# Substitutions in a nanobody against an archaeal DUF192 protein

The surface this nanobody covers on its target, a DUF192 domain-containing protein from Archaea, is assembled from helix, strand and loop. The loops present methionine, phenylalanine and tryptophan side chains, the helical part adds tryptophan, threonine and arginine, and the strands offer mostly polar groups, including histidines, arginines and a serine.

Target sequence: MRVLNASRKTVLAESVEECRSFWEQTRGMMFRREVVPLMFTFQKPQTVHLHSWFCPGVMDLVFLDDSWEVVELHSEWAPRRSYRSRQDALILLELPAGTIAHSRTAVGDQVHLVK

Starting nanobody: EVQLVESGGGLVQPGGSLRLSCAASGFTFSDPFMYWVRQAPGKGLEWVATIKPDGSEKYYVDSVKGRFTISRDNAKKSLYLQMNSLRAEDTAVYYCARMGDYGNDADNPEEFFKYRGQGTLVTVSS

In silico complex, binder last:
Amino acid sequence: MRVLNASRKTVLAESVEECRSFWEQTRGMMFRREVVPLMFTFQKPQTVHLHSWFCPGVMDLVFLDDSWEVVELHSEWAPRRSYRSRQDALILLELPAGTIAHSRTAVGDQVHLVK
Amino acid sequence: EVQLVESGGGLVQPGGSLRLSCAASGFTFSDPFMYWVRQAPGKGLEWVATIKPDGSEKYYVDSVKGRFTISRDNAKKSLYLQMNSLRAEDTAVYYCARMGDYGNDADNPEEFFKYRGQGTLVTVSS
Repeated sequence: MRVLNASRKTVLAESVEECRSFWEQTRGMMFRREVVPLMFTFQKPQTVHLHSWFCPGVMDLVFLDDSWEVVELHSEWAPRRSYRSRQDALILLELPAGTIAHSRTAVGDQVHLVK
Repeated sequence: EVQLVESGGGLVQPGGSLRLSCAASGFTFSDPFMYWVRQAPGKGLEWVATIKPDGSEKYYVDSVKGRFTISRDNAKKSLYLQMNSLRAEDTAVYYCARMGDYGNDADNPEEFFKYRGQGTLVTVSS
């Protein structure tokens, strides 16, 4: 599955792994060999609480609402940190560092998931 | 209630071996990742090793790779740490640990490894 920034006509991820179950979301990026694009879908819009313990590197965070609009961004999030989103989100993208800048992604942009 | 009880610590000479054990109760032991963490005198809590719920993947801090082996027996609700080629810098209180809940501030090891026992002392000395 590809993730596109429709507003900018850029790519956020050529291939994204979906984390749906409690354990997939608990594991997340932990103990992977490299940062890979991950997509988390929550049951309802909520403040998102994260940690980056045991993550293989720096990553970018993109928070989306139920309309797939970008509501919050966090670039270059380092390992061994916690983060609490300032906005409610339904979907979280964890992406390789630099993806936000390279895709020119900004708050308010529209994102599309393409099979 | 979550309970973790470590045992098997003691005094050992450099180059020696010890096997630590942890008995778990009060939760479904086979569900979470399990951890060994340690605290050297006057130091903060340090992560040592992690094992996946089904035991299929194991991870270690660089300073213990090739010397320590984590294992679990989900039927016995037990976690183990085999420590070989021990060094003076391995001297610490060792804790069996489980990750704390999401939503807690996990900026430091104490909160991330919230659920842990009283620990077992390992002393490596001539």

All structures and binding effects described here come from computation rather than experiment. Residues are numbered sequentially along each chain, not by an antibody scheme. Each mutant is made from, and compared with, the parent sequence, meaning the best design up to that point.

## 1. M to G at position 99

In terms of predicted binding, M to G at position 99 makes the binder inferior to the parent sequence. M99, in CDR3, rests against target H51, whereas the glycine mutant cannot be placed reliably on the target. Removing the side chain probably leaves a gap and loosens the loop. M99 stays.

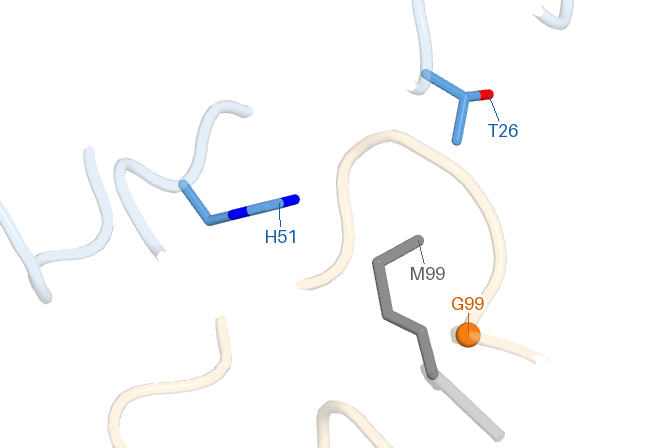
M to G at position 99, with the old side chain in gray, the new residue in orange and target T26 and H51 in blue. Only one of the repeated predictions is pictured each time, with dashes for its possible hydrogen bonds; the description keeps to bonds found in a majority of the models.

## 2. T to I at position 50

Against the target, T to I at position 50 is predicted to make a worse binder. T50, in CDR2, touches target F31, as do binder W47 and Y59. With isoleucine, no convincing complex emerges. The larger side chain may crowd this cluster despite being more hydrophobic, and T50 is retained.

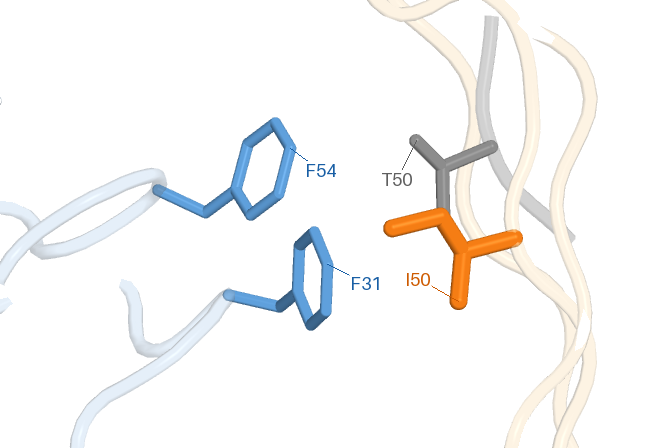
T to I at position 50, beside target F31 and F54.

## 3. K to I at position 52

According to the structural model, K to I at position 52 increases binding. Neither side chain at this CDR2 position holds a consistent contact with the target, but binder F113 gains packing against target W53. The benefit may be indirect, since local contacts do not explain it. I52 enters the parent sequence.

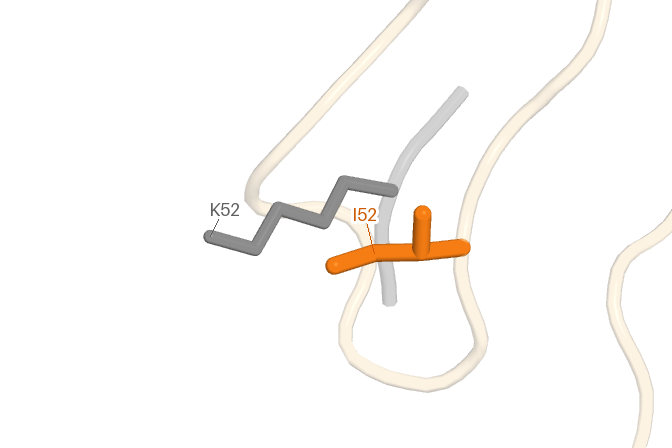
K to I at position 52, with no target residue near enough to show.

## 4. G to Y at position 103

The G to Y change at position 103 seems to do little to predicted binding. The backbone of G103, in CDR3, hydrogen-bonds to target S82, while tyrosine instead lies against target H49. One interaction plausibly offsets the other, and the parent sequence keeps glycine.

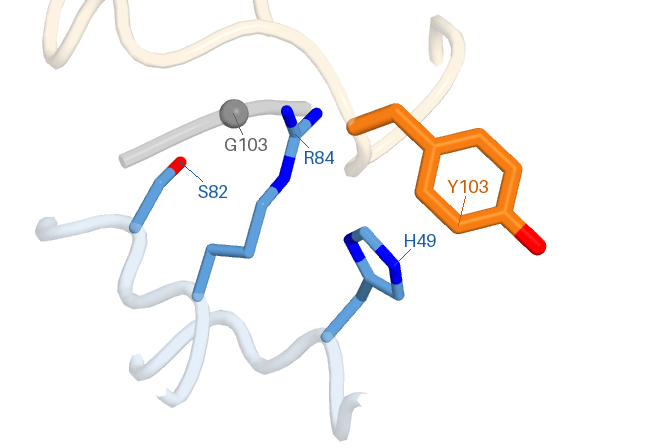
G to Y at position 103, with target H49, S82 and R84.

## 5. D to Y at position 31

In modelled binding, D to Y at position 31 leaves the binder on par with the parent sequence. D31, in CDR1, has no lasting target contact, and tyrosine only grazes target F22, probably burying too little surface to matter. The substitution is not carried forward.

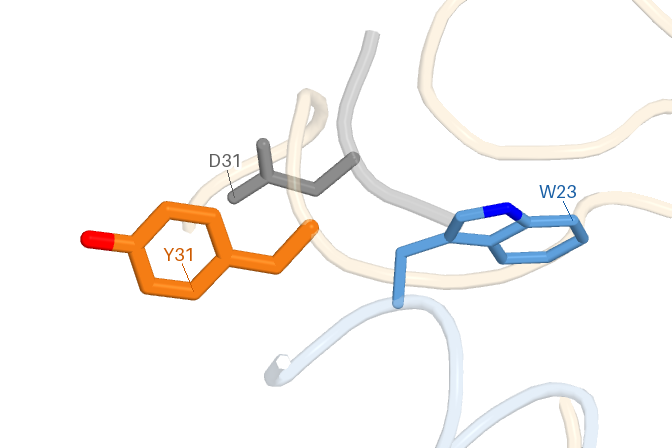
D to Y at position 31, near target W23.

## 6. F to S at position 112

F to S at position 112 is expected to make a far worse binder. F112, in CDR3, nestles among target H51, W53 and F54, and the serine mutant has no dependable bound structure. A small hydroxyl-bearing side chain presumably cannot fill the space between these rings. F112 remains.

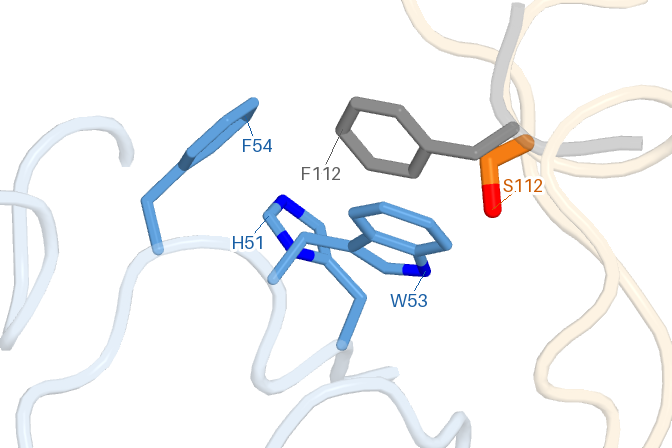
F to S at position 112, among target H51, W53 and F54.

## 7. F to K at position 33

In the model, F to K at position 33 sharply decreases binding. F33, in CDR1, lies against target T26, R27, M30 and F31, but with lysine the binder's placement becomes uncertain. Loss of the ring's broad nonpolar face is the likely cause, perhaps compounded by a positive charge near target R27. The parent sequence is unchanged.

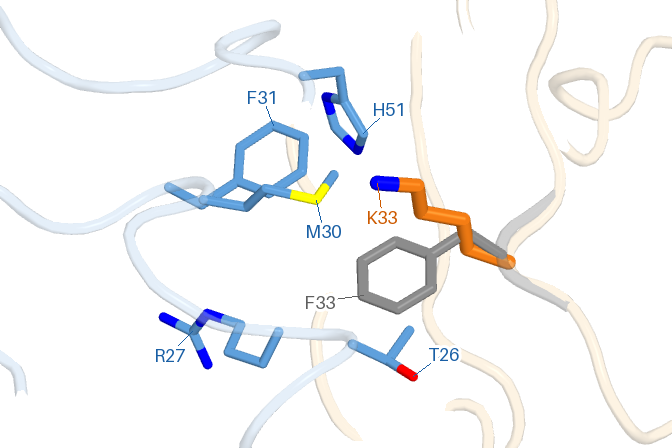
F to K at position 33, overlaid on the earlier design's pose, with target T26, R27, M30, F31 and H51.

## 8. N to D at position 104

The N to D change at position 104 seems to help predicted binding greatly. N104, in CDR3, brushes target S82 and R84, and aspartate keeps only the light contact with S82. Elsewhere, binder Y59 gains a hydrogen bond to target R27, and the backbone of binder A106 gains one to target S82.

A negative charge may suit this arginine-rich region or settle the loop into a better shape, although the residue's own contacts do not account for so large an effect. D104 joins I52 in the parent sequence.

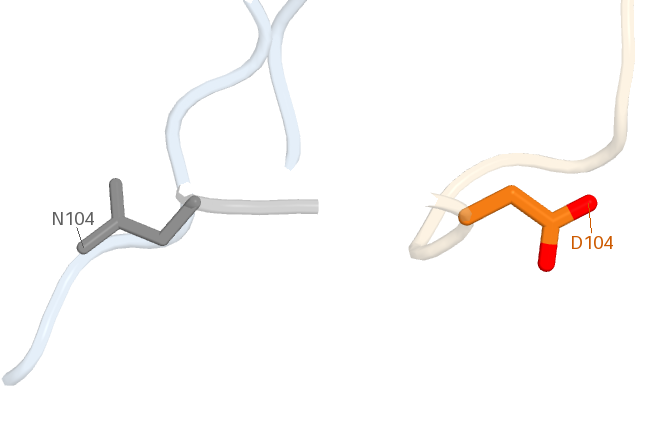
N to D at position 104, with the old binder overlaid on the new pose and no target residue close enough to draw.

## 9. F to L at position 33

In computed binding, F to L at position 33 makes the binder far inferior to the parent sequence. Leucine meets target W23 but gives up the packing against target T26, R27, M30 and F31. Binder A106 and D107 also lose their hydrogen bonds to target S82, while binder Y102 gains contact with target L50 and H51. Hydrophobicity alone appears insufficient without the ring's shape, and F33 is kept.

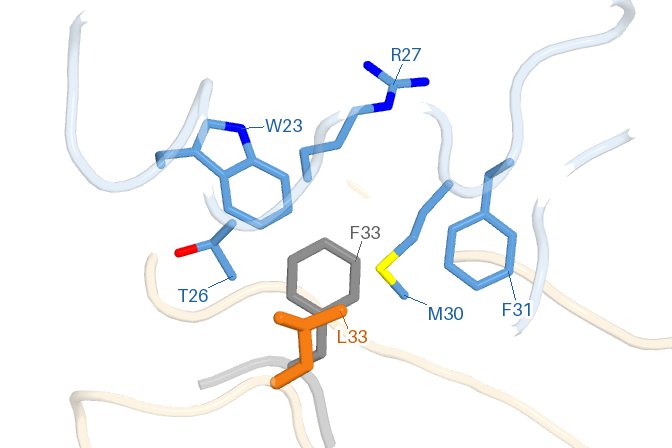
F to L at position 33, with target W23, T26, R27, M30 and F31.

## 10. D to E at position 107

Against the target, D to E at position 107 makes for a worse binder in the prediction. D107, in CDR3, leans on target R81 and hydrogen-bonds to the backbone and side chain of target S82. Glutamate still touches R81 and adds a salt bridge to it, but the residue now bonds through its backbone to target R80 instead of engaging S82.

Binder A106 also trades its S82 bond for contact with target R81, while binder Y102 meets target L50 and the backbone of binder D104 bonds to target S82. The extra methylene apparently rearranges a well-fitted network, and the new contacts do not compensate. D107 stays.

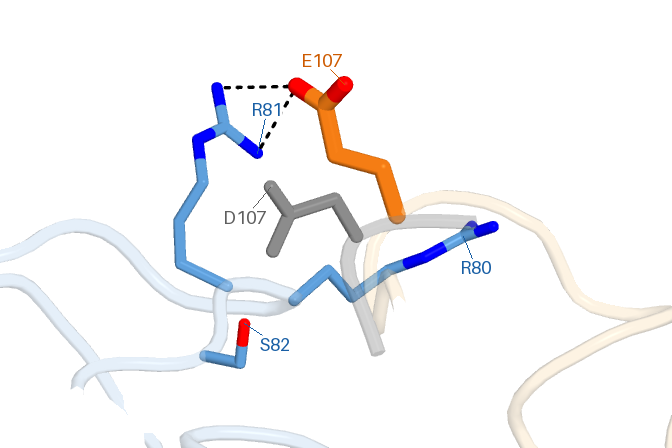
D to E at position 107, alongside target R80, R81 and S82.

## 11. F to S at position 112

According to the model, F to S at position 112, now in a parent sequence carrying D104, greatly decreases binding. The ring that contacts target H51, W53 and F54 is removed, and again no reliable complex results. The gain from D104 evidently cannot cover this loss, so the mutant is set aside.

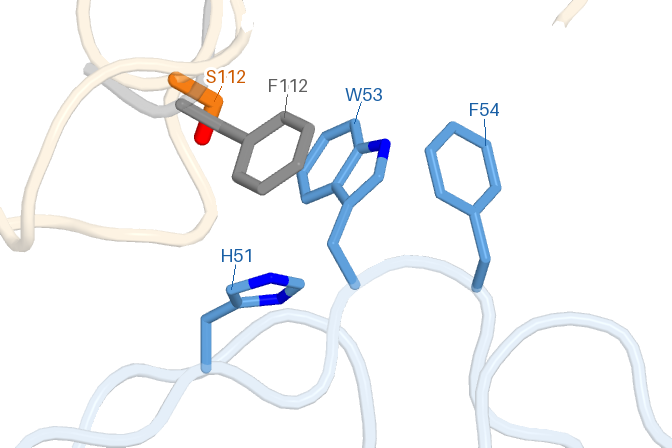
F to S at position 112, facing target H51, W53 and F54.

## 12. F to V at position 33

The F to V change at position 33 seems to hurt predicted binding severely. Where phenylalanine spans target T26, R27, M30 and F31, valine scarcely reaches T26, and binder A106 loses its backbone bond to target S82. Together with lysine and leucine, valine points to a need for a large, flat side chain. F33 remains.

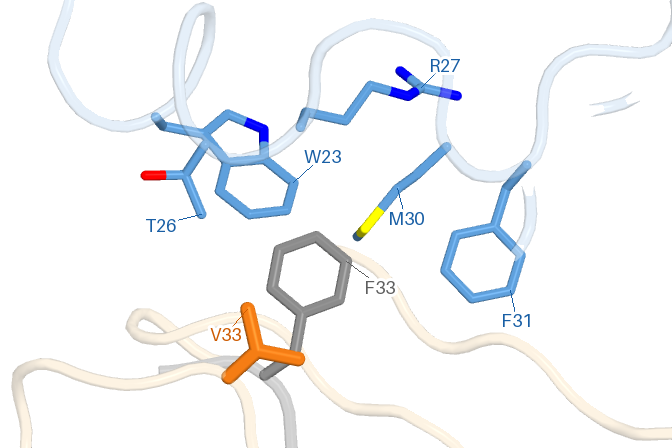
F to V at position 33, with target W23, T26, R27, M30 and F31.

## 13. M to L at position 99

In terms of expected binding, M to L at position 99 leaves the binder far inferior to the parent sequence. Packing against target H51 dwindles to a marginal touch, and the bond from binder A106 to target S82 disappears. Methionine probably supplies a flexible reach that neither branched leucine nor glycine can match, and it is retained.

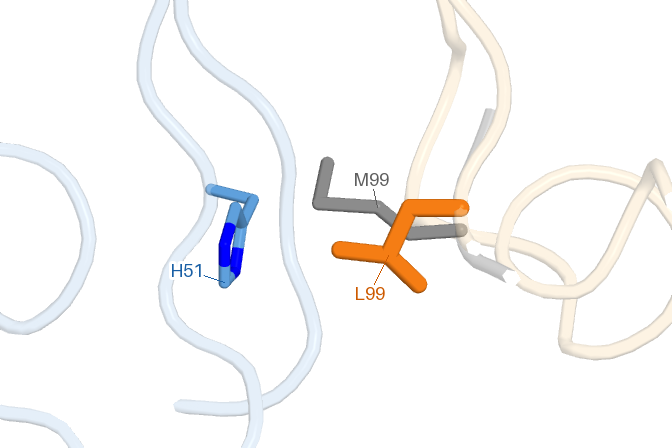
M to L at position 99, next to target H51.

## 14. F to W at position 112

F to W at position 112 is predicted to make a much worse binder. Phenylalanine fits against target H51, W53 and F54, whereas the tryptophan mutant yields no trustworthy binding arrangement. Since serine also fares badly, the site seems selective for size and shape, with the indole ring probably too bulky. F112 stays.

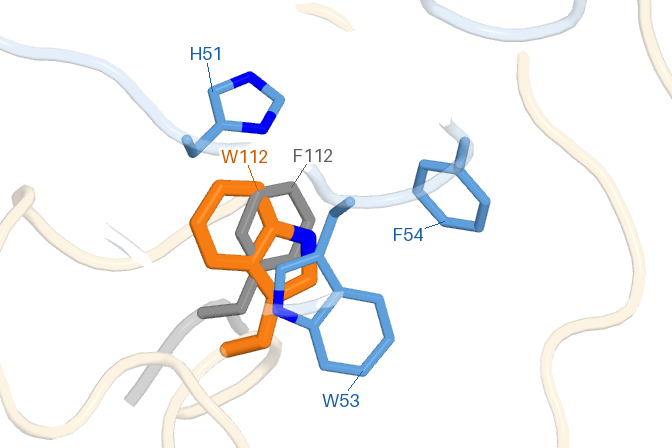
F to W at position 112, among target H51, W53 and F54.

## 15. N to S at position 108

According to the structural model, N to S at position 108 increases binding. Both side chains only skim target W53, but in the mutant, binder Y102 gains hydrogen bonds to the backbone of target T47 and H49. The smaller residue may let CDR3, which carries both positions, settle more favorably. S108 is carried forward.

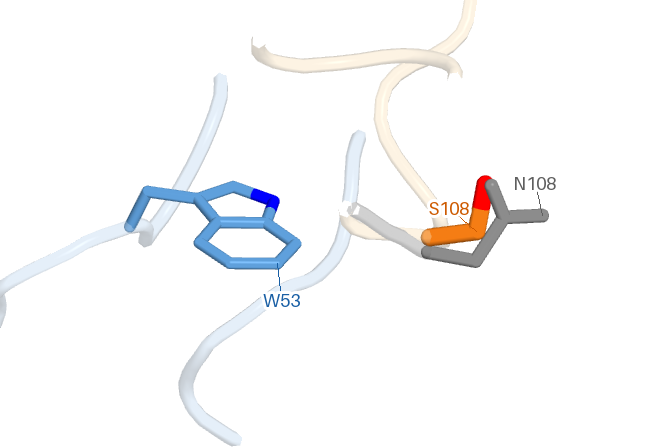
N to S at position 108, near target W53.

## What the target wants from a binder

The best design combines K to I at position 52, N to D at position 104 and N to S at position 108. It is predicted to bind far better than the starting nanobody, and its interface is modelled with confidence.

Final nanobody: EVQLVESGGGLVQPGGSLRLSCAASGFTFSDPFMYWVRQAPGKGLEWVATIIPDGSEKYYVDSVKGRFTISRDNAKKSLYLQMNSLRAEDTAVYYCARMGDYGDDADSPEEFFKYRGQGTLVTVSS

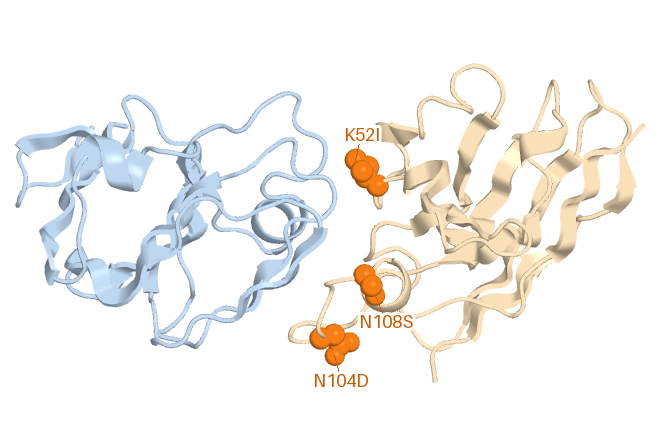
The whole final complex, with the target in pale blue, the binder in pale orange and side chains that differ from the start as orange spheres.

The predictions favor a closely fitted hydrophobic core. Binder F33 covers target W23, R27, M30 and F31, binder F112 sits among target H51, W53 and F54, and binder M99 reaches target H51. Around them, binder W47, T50 and Y59 meet target F31, while binder Y35, W47 and F113 meet target F54.

They also favor a precise polar border. The short aspartate at binder position 107 and the backbone of binder A106 hold target S82, and binder Y102 bonds to the target backbone at T47 and H49. Target R27 forms a salt bridge with binder E57 and a hydrogen bond with binder Y59, though neither partner is tested by substitution. Binder I52, D104 and S108 are preferred despite little direct contact, possibly because they position other residues.

The changes the predictions disfavor are replacing phenylalanine at binder position 33 or 112, shortening or branching the side chain at 99, enlarging the threonine at 50 and lengthening the acid at 107. At these positions, the modelled interface rewards the exact shape of a side chain more than its chemical class.